Tuning an antibody against a BrnT family toxin

The target is a BrnT family toxin from Gemmatimonadota, and the sequence used here may be just one domain of the protein. The binder is an antibody Fv with a heavy chain (HC) and a light chain (LC). All the structures and effects below are model predictions, and none has been checked by experiment.

Target: MAILPDYFPDLEGFQWDAGNQAKNWDGHQVASGEIEQSFFNRPVIVAADRKHSRVEARHYLLGRSNEGRELTITFTIRGRLIRPIMARPMSRRERREYAQRKAVEAEGT

Starting design: VH: EVKLLESGPGLVQPSQTLSLTCTVSGFSLSTSLISWVRQPPGKGLEWIAAINPGGYKEYNSALKSRLSINRDTSKSQVFLKMNSLQTEDTAIYFCTRSGFFTYESYWGPGTMVTVSS VL: DIQMTQSPPSLSASLGDKVTITCQASQDVYKNLAWYQQKPGKAPRQLIRYTSRLALGTPSRFSGSGSGRDFSFSISNVASEDIASYYCLQVGSPPTFGAGTKLEIK

Numbering runs sequentially along each chain, rather than following an antibody scheme. Binder residues carry an HC or LC label, and unlabelled residues belong to the target.

The starting design sits mainly over the target's stretch from Asp6 to Trp16. In CDR-H3, HC Phe100 and HC Phe101 hydrogen-bond backbone to backbone with this stretch and both lean on Phe40, while HC Arg97 forms a salt bridge with Asp10. CDR-H2 covers Tyr7, Gly79 and Arg80, with HC Glu58 pairing with the arginine. The light chain reaches Trp16 through LC Tyr30, and Glu36 through LC Lys31 and LC Tyr50. Each mutant is built on, and compared with, the best design so far, which we call the baseline.

Mutant 1. HC E58A, compared with the baseline, is predicted to produce far looser binding. HC Glu58 in CDR-H2 forms a salt bridge with Arg80, which alanine has neither the charge nor the reach to maintain. The model can no longer place the antibody with confidence, suggesting that this charge pair is an anchor. The baseline stays.

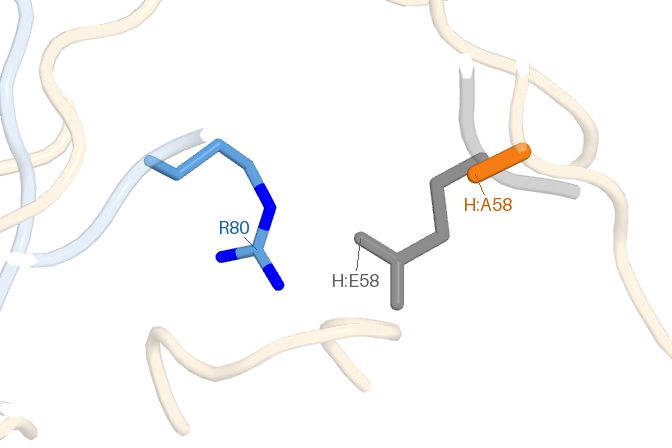
HC E58A near Arg80, shown in the baseline's pose, with the old side chain in gray, the new one in orange and target residues in blue. These views use one predicted model apiece and draw its polar contacts as dashes; a bond that most other predictions lack is treated as absent in the text.

Mutant 2. With LC Y30F, affinity for the target will probably increase. The CDR-L1 tyrosine rests on Trp16 and hydrogen-bonds to its backbone. Phenylalanine gives up that bond, keeps the ring against Trp16 and also meets Gln21, while LC Lys31 loses its salt bridge to Glu36. Ring packing may matter more here than the hydroxyl, though the contacts don't fully explain the gain. This becomes the baseline.

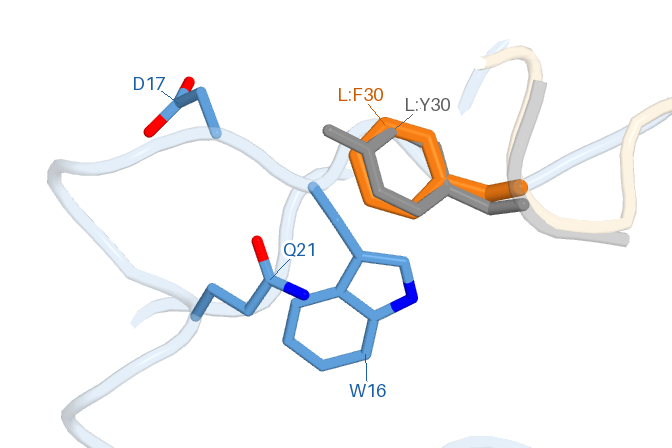
LC Y30F beside Trp16, Asp17 and Gln21.

Mutant 3. LC R53Y appears inconsequential for predicted binding. Arginine and tyrosine both lie against Phe40 from this CDR-L2 position, and elsewhere LC Asn32 slips off Gly13. Either a long side chain or a ring seems able to cover the phenylalanine, so the positive charge looks dispensable. The swap is not kept.

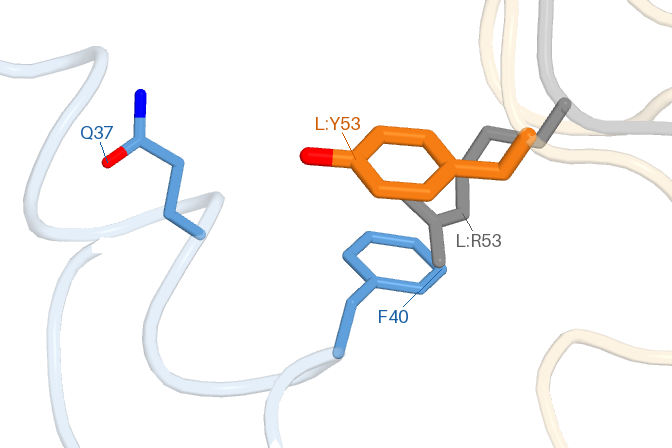
LC R53Y with Gln37 and Phe40.

Mutant 4. HC L33W/LC Y50R is likely a major setback. In the baseline, HC Leu33 in CDR-H1 sits against Asp10 and Arg80, with a backbone hydrogen bond to Asp10. LC Tyr50 in CDR-L2 covers Gly13, Phe14 and Phe40 and hydrogen-bonds to Glu36. The mutant has no reliable pose. Tryptophan may crowd its site, or arginine may be a poor substitute for the ring, but we can't separate the two. Neither is kept.

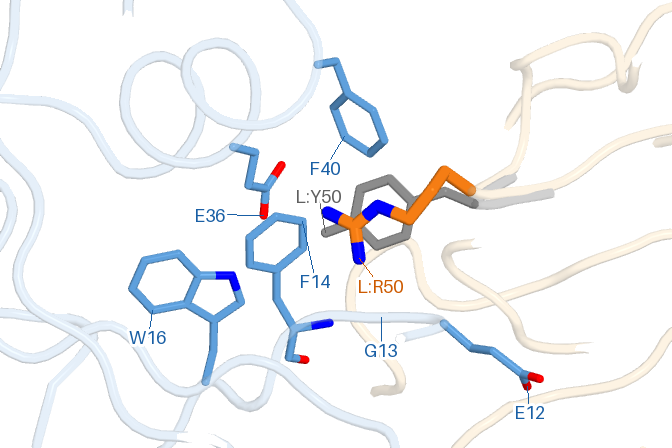
LC Y50R, shown in the baseline's pose, among Gly13, Phe14, Glu36 and Phe40.

Mutant 5. HC S98K/LC N32Q is expected to bind much more loosely than the baseline. HC Ser98 in CDR-H3 only grazes Asp10 and Glu12, while LC Asn32 in CDR-L1 touches Gly13 and hydrogen-bonds to the Phe14 backbone. With both lengthened, the model finds no convincing placement. Lysine looks a natural partner for those acids, but it may not fit, and glutamine may overshoot the backbone bond. Both swaps are dropped.

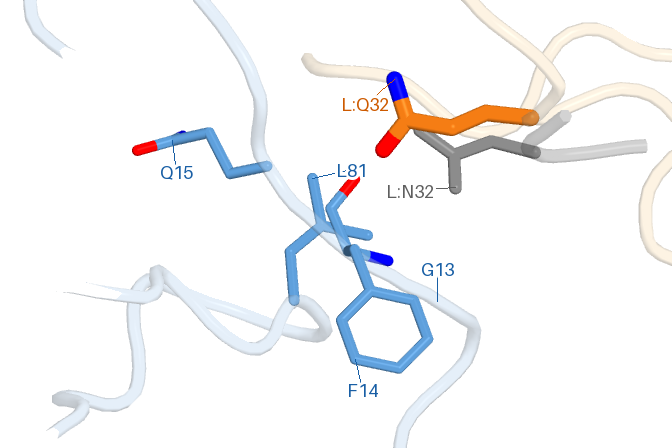
LC N32Q near Gly13, Phe14, Gln15 and Leu81.

Mutant 6. Given HC F100Y/LC Y50F, affinity will probably fall sharply. HC Phe100 normally bonds to the backbone of Pro9 and Leu11 and nestles among Leu11 through Phe14, Phe40 and Ile82. The mutant docks differently: HC Tyr100 takes over the patch and the Glu36 hydrogen bond that belonged to LC Tyr50, and LC Phe50 ends up on Pro9. Moving a hydroxyl from one ring to the other may be what redirects the antibody. The baseline stands.

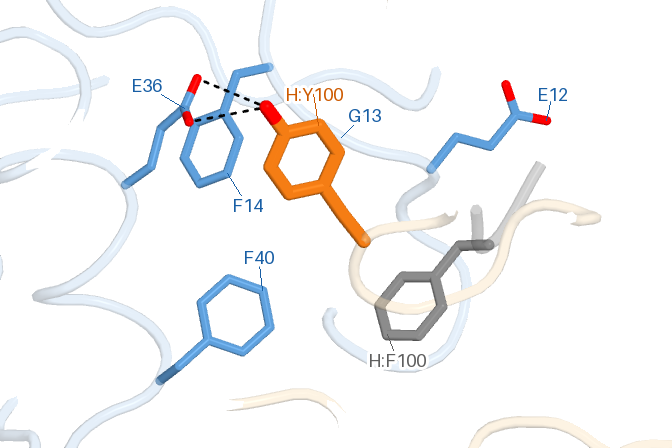
HC F100Y with Gly13, Phe14, Glu36 and Phe40, the baseline overlaid on the mutant.

Mutant 7. HC G99R appears highly detrimental to binding in the model. This CDR-H3 glycine skims the target from Pro9 to Glu12. Arginine makes a salt bridge with Glu12, but in a different overall pose. The new charge pair apparently can't make up for disturbing the original fit, and the glycine stays.

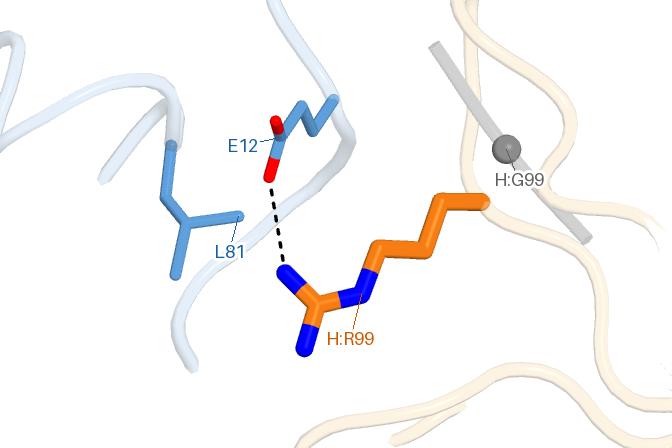
HC G99R near Glu12 and Leu81, the baseline overlaid on the mutant.

Mutant 8. HC S35R/LC R53Y is likely an improvement. HC Ser35 in CDR-H1 hardly reaches Arg80, whereas arginine extends to form a salt bridge with Glu12 and a hydrogen bond to the Asp10 backbone. LC Tyr53 again lies on Phe40. Elsewhere, HC Tyr56 loses a hydrogen bond to Arg80 and LC Asn32 leaves Gly13. Since LC R53Y alone was neutral on this same baseline, the gain probably comes from HC Arg35 complementing the acidic stretch. Both swaps enter the baseline.

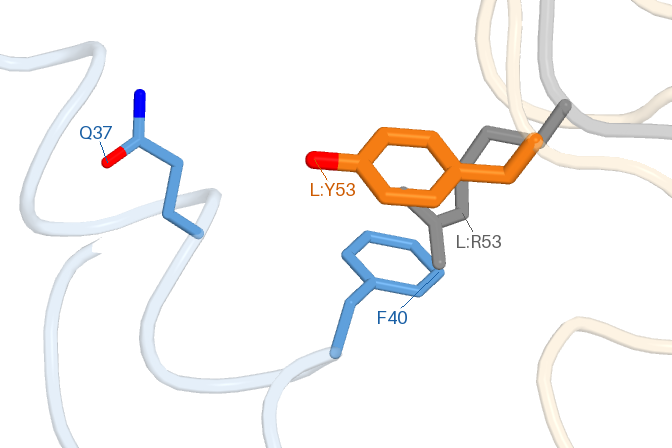
LC R53Y next to Gln37 and Phe40.

Mutant 9. HC E58G/LC V91Q, set against the baseline, gives far looser predicted binding. In CDR-L3, glutamine keeps the valine's contact with Glu12 and its backbone bond to Arg80, and adds a hydrogen bond to Glu12. HC Gly58, however, gives up the Arg80 salt bridge and has no lasting contact. Mutant 1 makes that loss the likelier cause, although the glutamine is never tried alone. Neither carries forward.

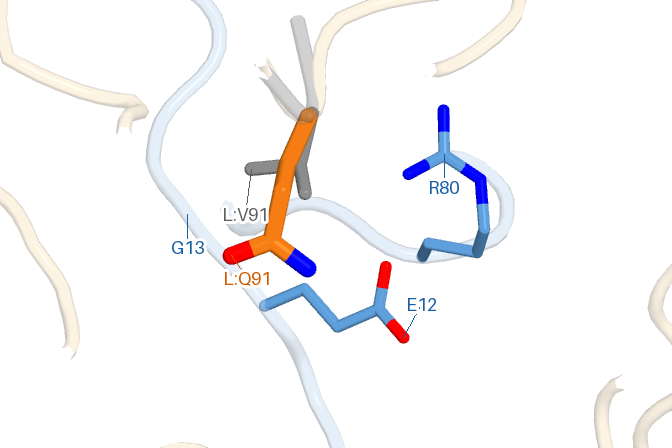
LC V91Q with Glu12, Gly13 and Arg80.

Mutant 10. With LC K31L/LC R49E, affinity will probably decrease. LC Lys31 in CDR-L1 now only brushes Glu36, as does leucine. LC Arg49, a framework residue, grazes Phe40, and glutamate makes no consistent contact. HC Asn52 gains a contact with Tyr7. These small shifts explain little, but removing positive charge and adding negative charge may be unfavorable opposite an acidic surface. The pair is discarded.

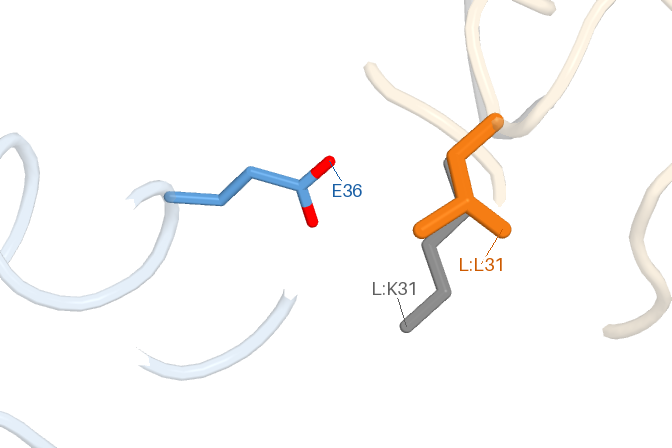
LC K31L near Glu36.

Mutant 11. HC T31K/HC N52D appears detrimental to predicted binding. In CDR-H1, lysine keeps the threonine's contact with Asp6 and adds a salt bridge, and LC Lys31 pairs with Glu36 again. In CDR-H2, though, aspartate loses the asparagine's hydrogen bond to the Gly79 backbone, and HC Tyr56 also lifts off Gly79. Aspartate's side chain can't donate a hydrogen bond as the amide can, so a weakened hold here may outweigh the new charge pairs. The baseline is unchanged.

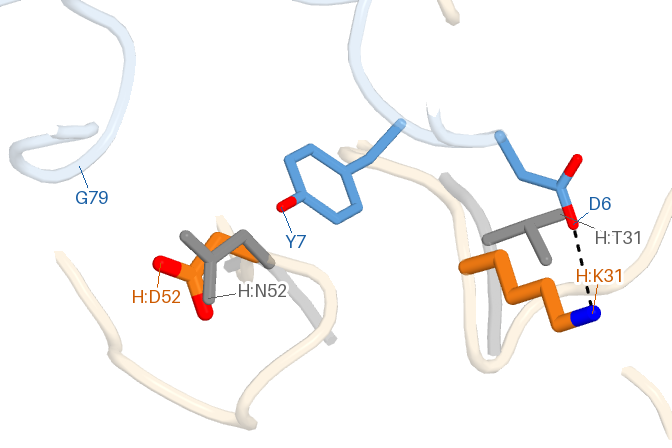
HC T31K/HC N52D with Asp6, Tyr7 and Gly79.

Mutant 12. HC T102R is likely a wash. The CDR-H3 threonine touches Pro9 and Asp10 and makes a backbone bond to Pro9. Arginine instead reaches Ala2, hydrogen-bonds to the Pro5 and Phe8 backbone, and forms salt bridges with Asp6 and Asp10. Its neighbors adjust: HC Thr31 moves from Asp6 to Tyr7 and Asp10, HC Arg97 stops packing against Asp10, and HC Phe100 loses its Pro9 bond. Gains and losses seem to cancel, so the threonine stays.

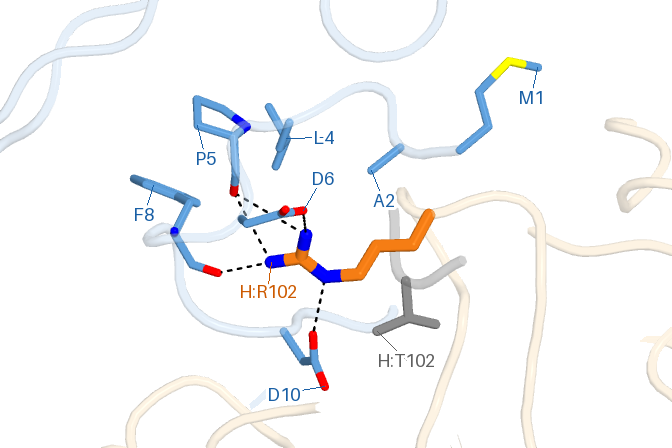
HC T102R among Ala2, Pro5, Asp6, Phe8 and Asp10.

Mutant 13. HC G99Y/HC F100M is predicted to bind about as well as the baseline. HC Tyr99 settles against Asp10, so this position can accept a large side chain in some settings. HC Met100 keeps the Leu11 backbone bond and covers Glu12 through Phe14 and Phe40. It gives up the Pro9 bond and the packing on Leu11 and Ile82, but HC Phe101 picks up Ile82. The hydrophobic patch remains covered, which may explain the tie. Neither swap is adopted here.

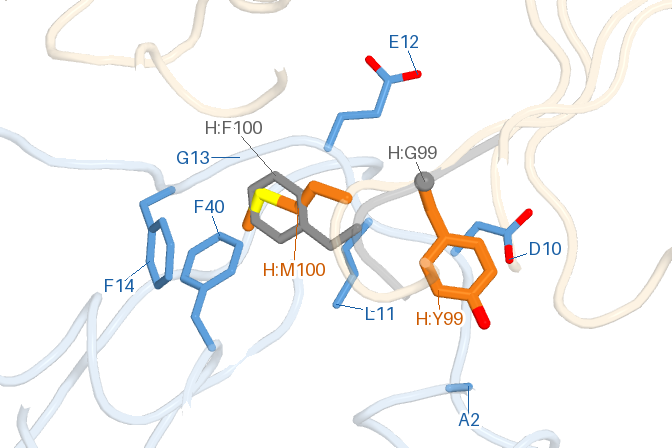
HC G99Y/HC F100M with Asp10 through Phe14 and Phe40.

Mutant 14. With HC Y56L/HC S98R, affinity will probably drop. HC Arg98 forms a salt bridge with Glu12, where serine only brushed Asp10, and LC Lys31 regains Glu36. But leucine in CDR-H2 scarcely reaches Gly79, on which the tyrosine rested. HC Thr102 also leaves Pro9, and Ile82 passes from HC Phe100 to HC Phe101. Lost packing may be the cost, and another arginine may add little when HC Arg35 already serves Glu12. Both are left behind.

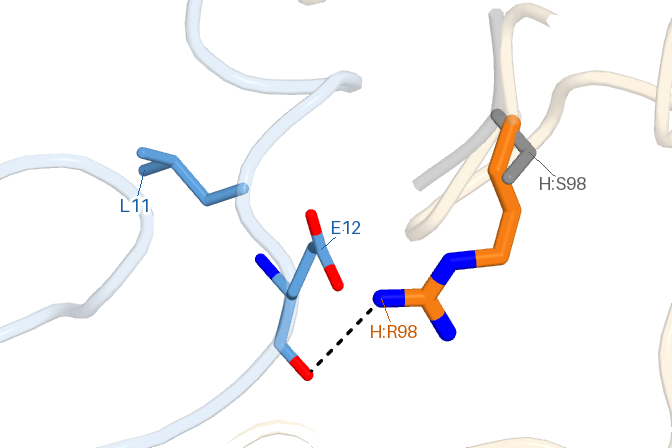
HC S98R near Leu11 and Glu12.

Mutant 15. HC N52S/HC G99I appears very damaging to modelled binding. The shorter serine loses the bond to the Gly79 backbone. Isoleucine presses on Pro9 where glycine only skimmed it, while HC Phe100 loses its Leu11 backbone bond and Ile82 contact, and HC Arg97 no longer packs against Asp10. New contacts from HC Tyr103 to Phe40 and LC Lys31 to Glu36 don't compensate. The branched isoleucine may distort CDR-H3, though either swap could be responsible. The baseline holds.

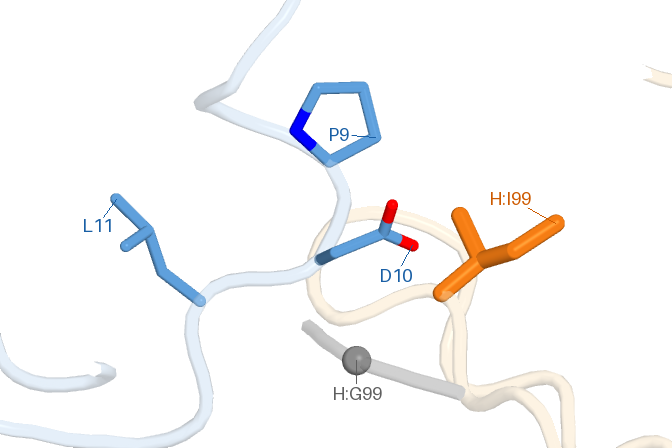
HC G99I beside Pro9, Asp10 and Leu11.

Mutant 16. HC F100M/LC G92R is likely a step forward. Methionine keeps the Leu11 backbone bond and covers Leu11 through Phe14 and Phe40, dropping the Pro9 bond and ceding Ile82 to HC Phe101. In CDR-L3, the glycine grazed Arg80, and arginine also brushes Trp16 and Leu81. HC Arg35 now packs against Glu12, and HC Asn52 against Tyr7. A flexible methionine may let its neighbors settle, but neither swap is tried alone, so the credit stays with the pair. This is the new baseline.

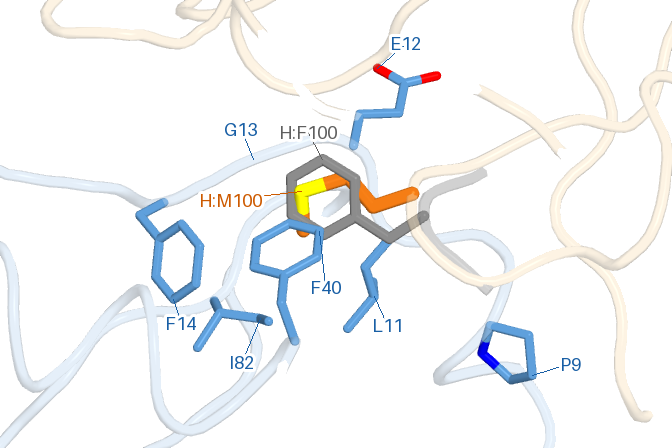
HC F100M among Pro9, Leu11 through Phe14, Phe40 and Ile82.

Mutant 17. HC T102R/HC Y103F should produce binding equivalent to the baseline's. HC Arg102 stays on Pro9 and forms a salt bridge with Asp10, but lacks the threonine's backbone bond to Pro9. Next door in CDR-H3, neither ring at HC 103 keeps hold of the target. As in mutant 12, the arginine seems to trade one interaction for another, and the swaps are not kept.

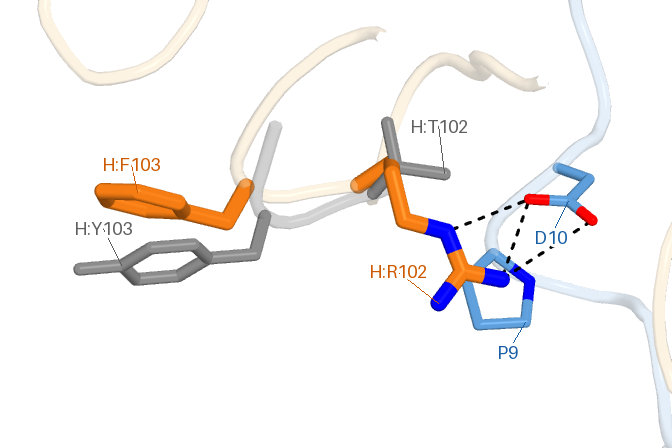
HC T102R/HC Y103F with Pro9 and Asp10.

The best design overall is mutant 16, which carries HC S35R/F100M and LC Y30F/R53Y/G92R. It is predicted to bind far better than the starting design, and the model is confident in its interface.

Final design: VH: EVKLLESGPGLVQPSQTLSLTCTVSGFSLSTSLIRWVRQPPGKGLEWIAAINPGGYKEYNSALKSRLSINRDTSKSQVFLKMNSLQTEDTAIYFCTRSGMFTYESYWGPGTMVTVSS VL: DIQMTQSPPSLSASLGDKVTITCQASQDVFKNLAWYQQKPGKAPRQLIRYTSYLALGTPSRFSGSGSGRDFSFSISNVASEDIASYYCLQVRSPPTFGAGTKLEIK

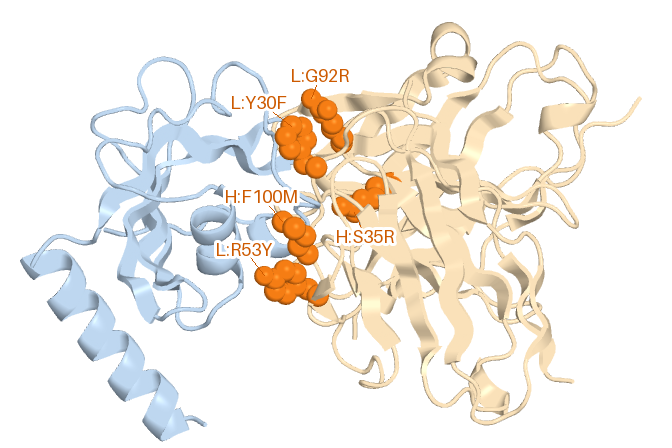
The whole final complex, with the target in pale blue, the binder in pale orange and side chains that differ from the start as orange spheres.

So what does this target want? At the center, the predictions favor a CDR-H3 that hydrogen-bonds to the backbone of Pro9 and Leu11 and covers the hydrophobic surface around Phe14, Phe40 and Ile82. The best design does this with methionine at HC 100 and phenylalanine at HC 101. Around it, they favor phenylalanine at LC 30 against Trp16, and keeping LC Tyr50, whose ring meets Phe40 while its hydroxyl can reach Glu36. LC 53 takes arginine or tyrosine.

They also favor precisely placed charges: glutamate at HC 58 for Arg80, arginine at HC 35 for Glu12, and the original HC Arg97 for Asp10. HC Asn52 and LC Asn32, which bond to the target's backbone, and HC Tyr56, which rests on Gly79, look worth preserving, although each is only changed alongside another swap.

The predictions argue against removing the acid at HC 58, moving the hydroxyl from LC 50 to HC 100, or putting arginine at HC 99. Long basic side chains at HC 98 and isoleucine at HC 99 also fare badly in the pairs tried. An extra salt bridge is not enough by itself: on this acidic stretch, added positive charge seems to pay only when the backbone bonds and packing around it survive.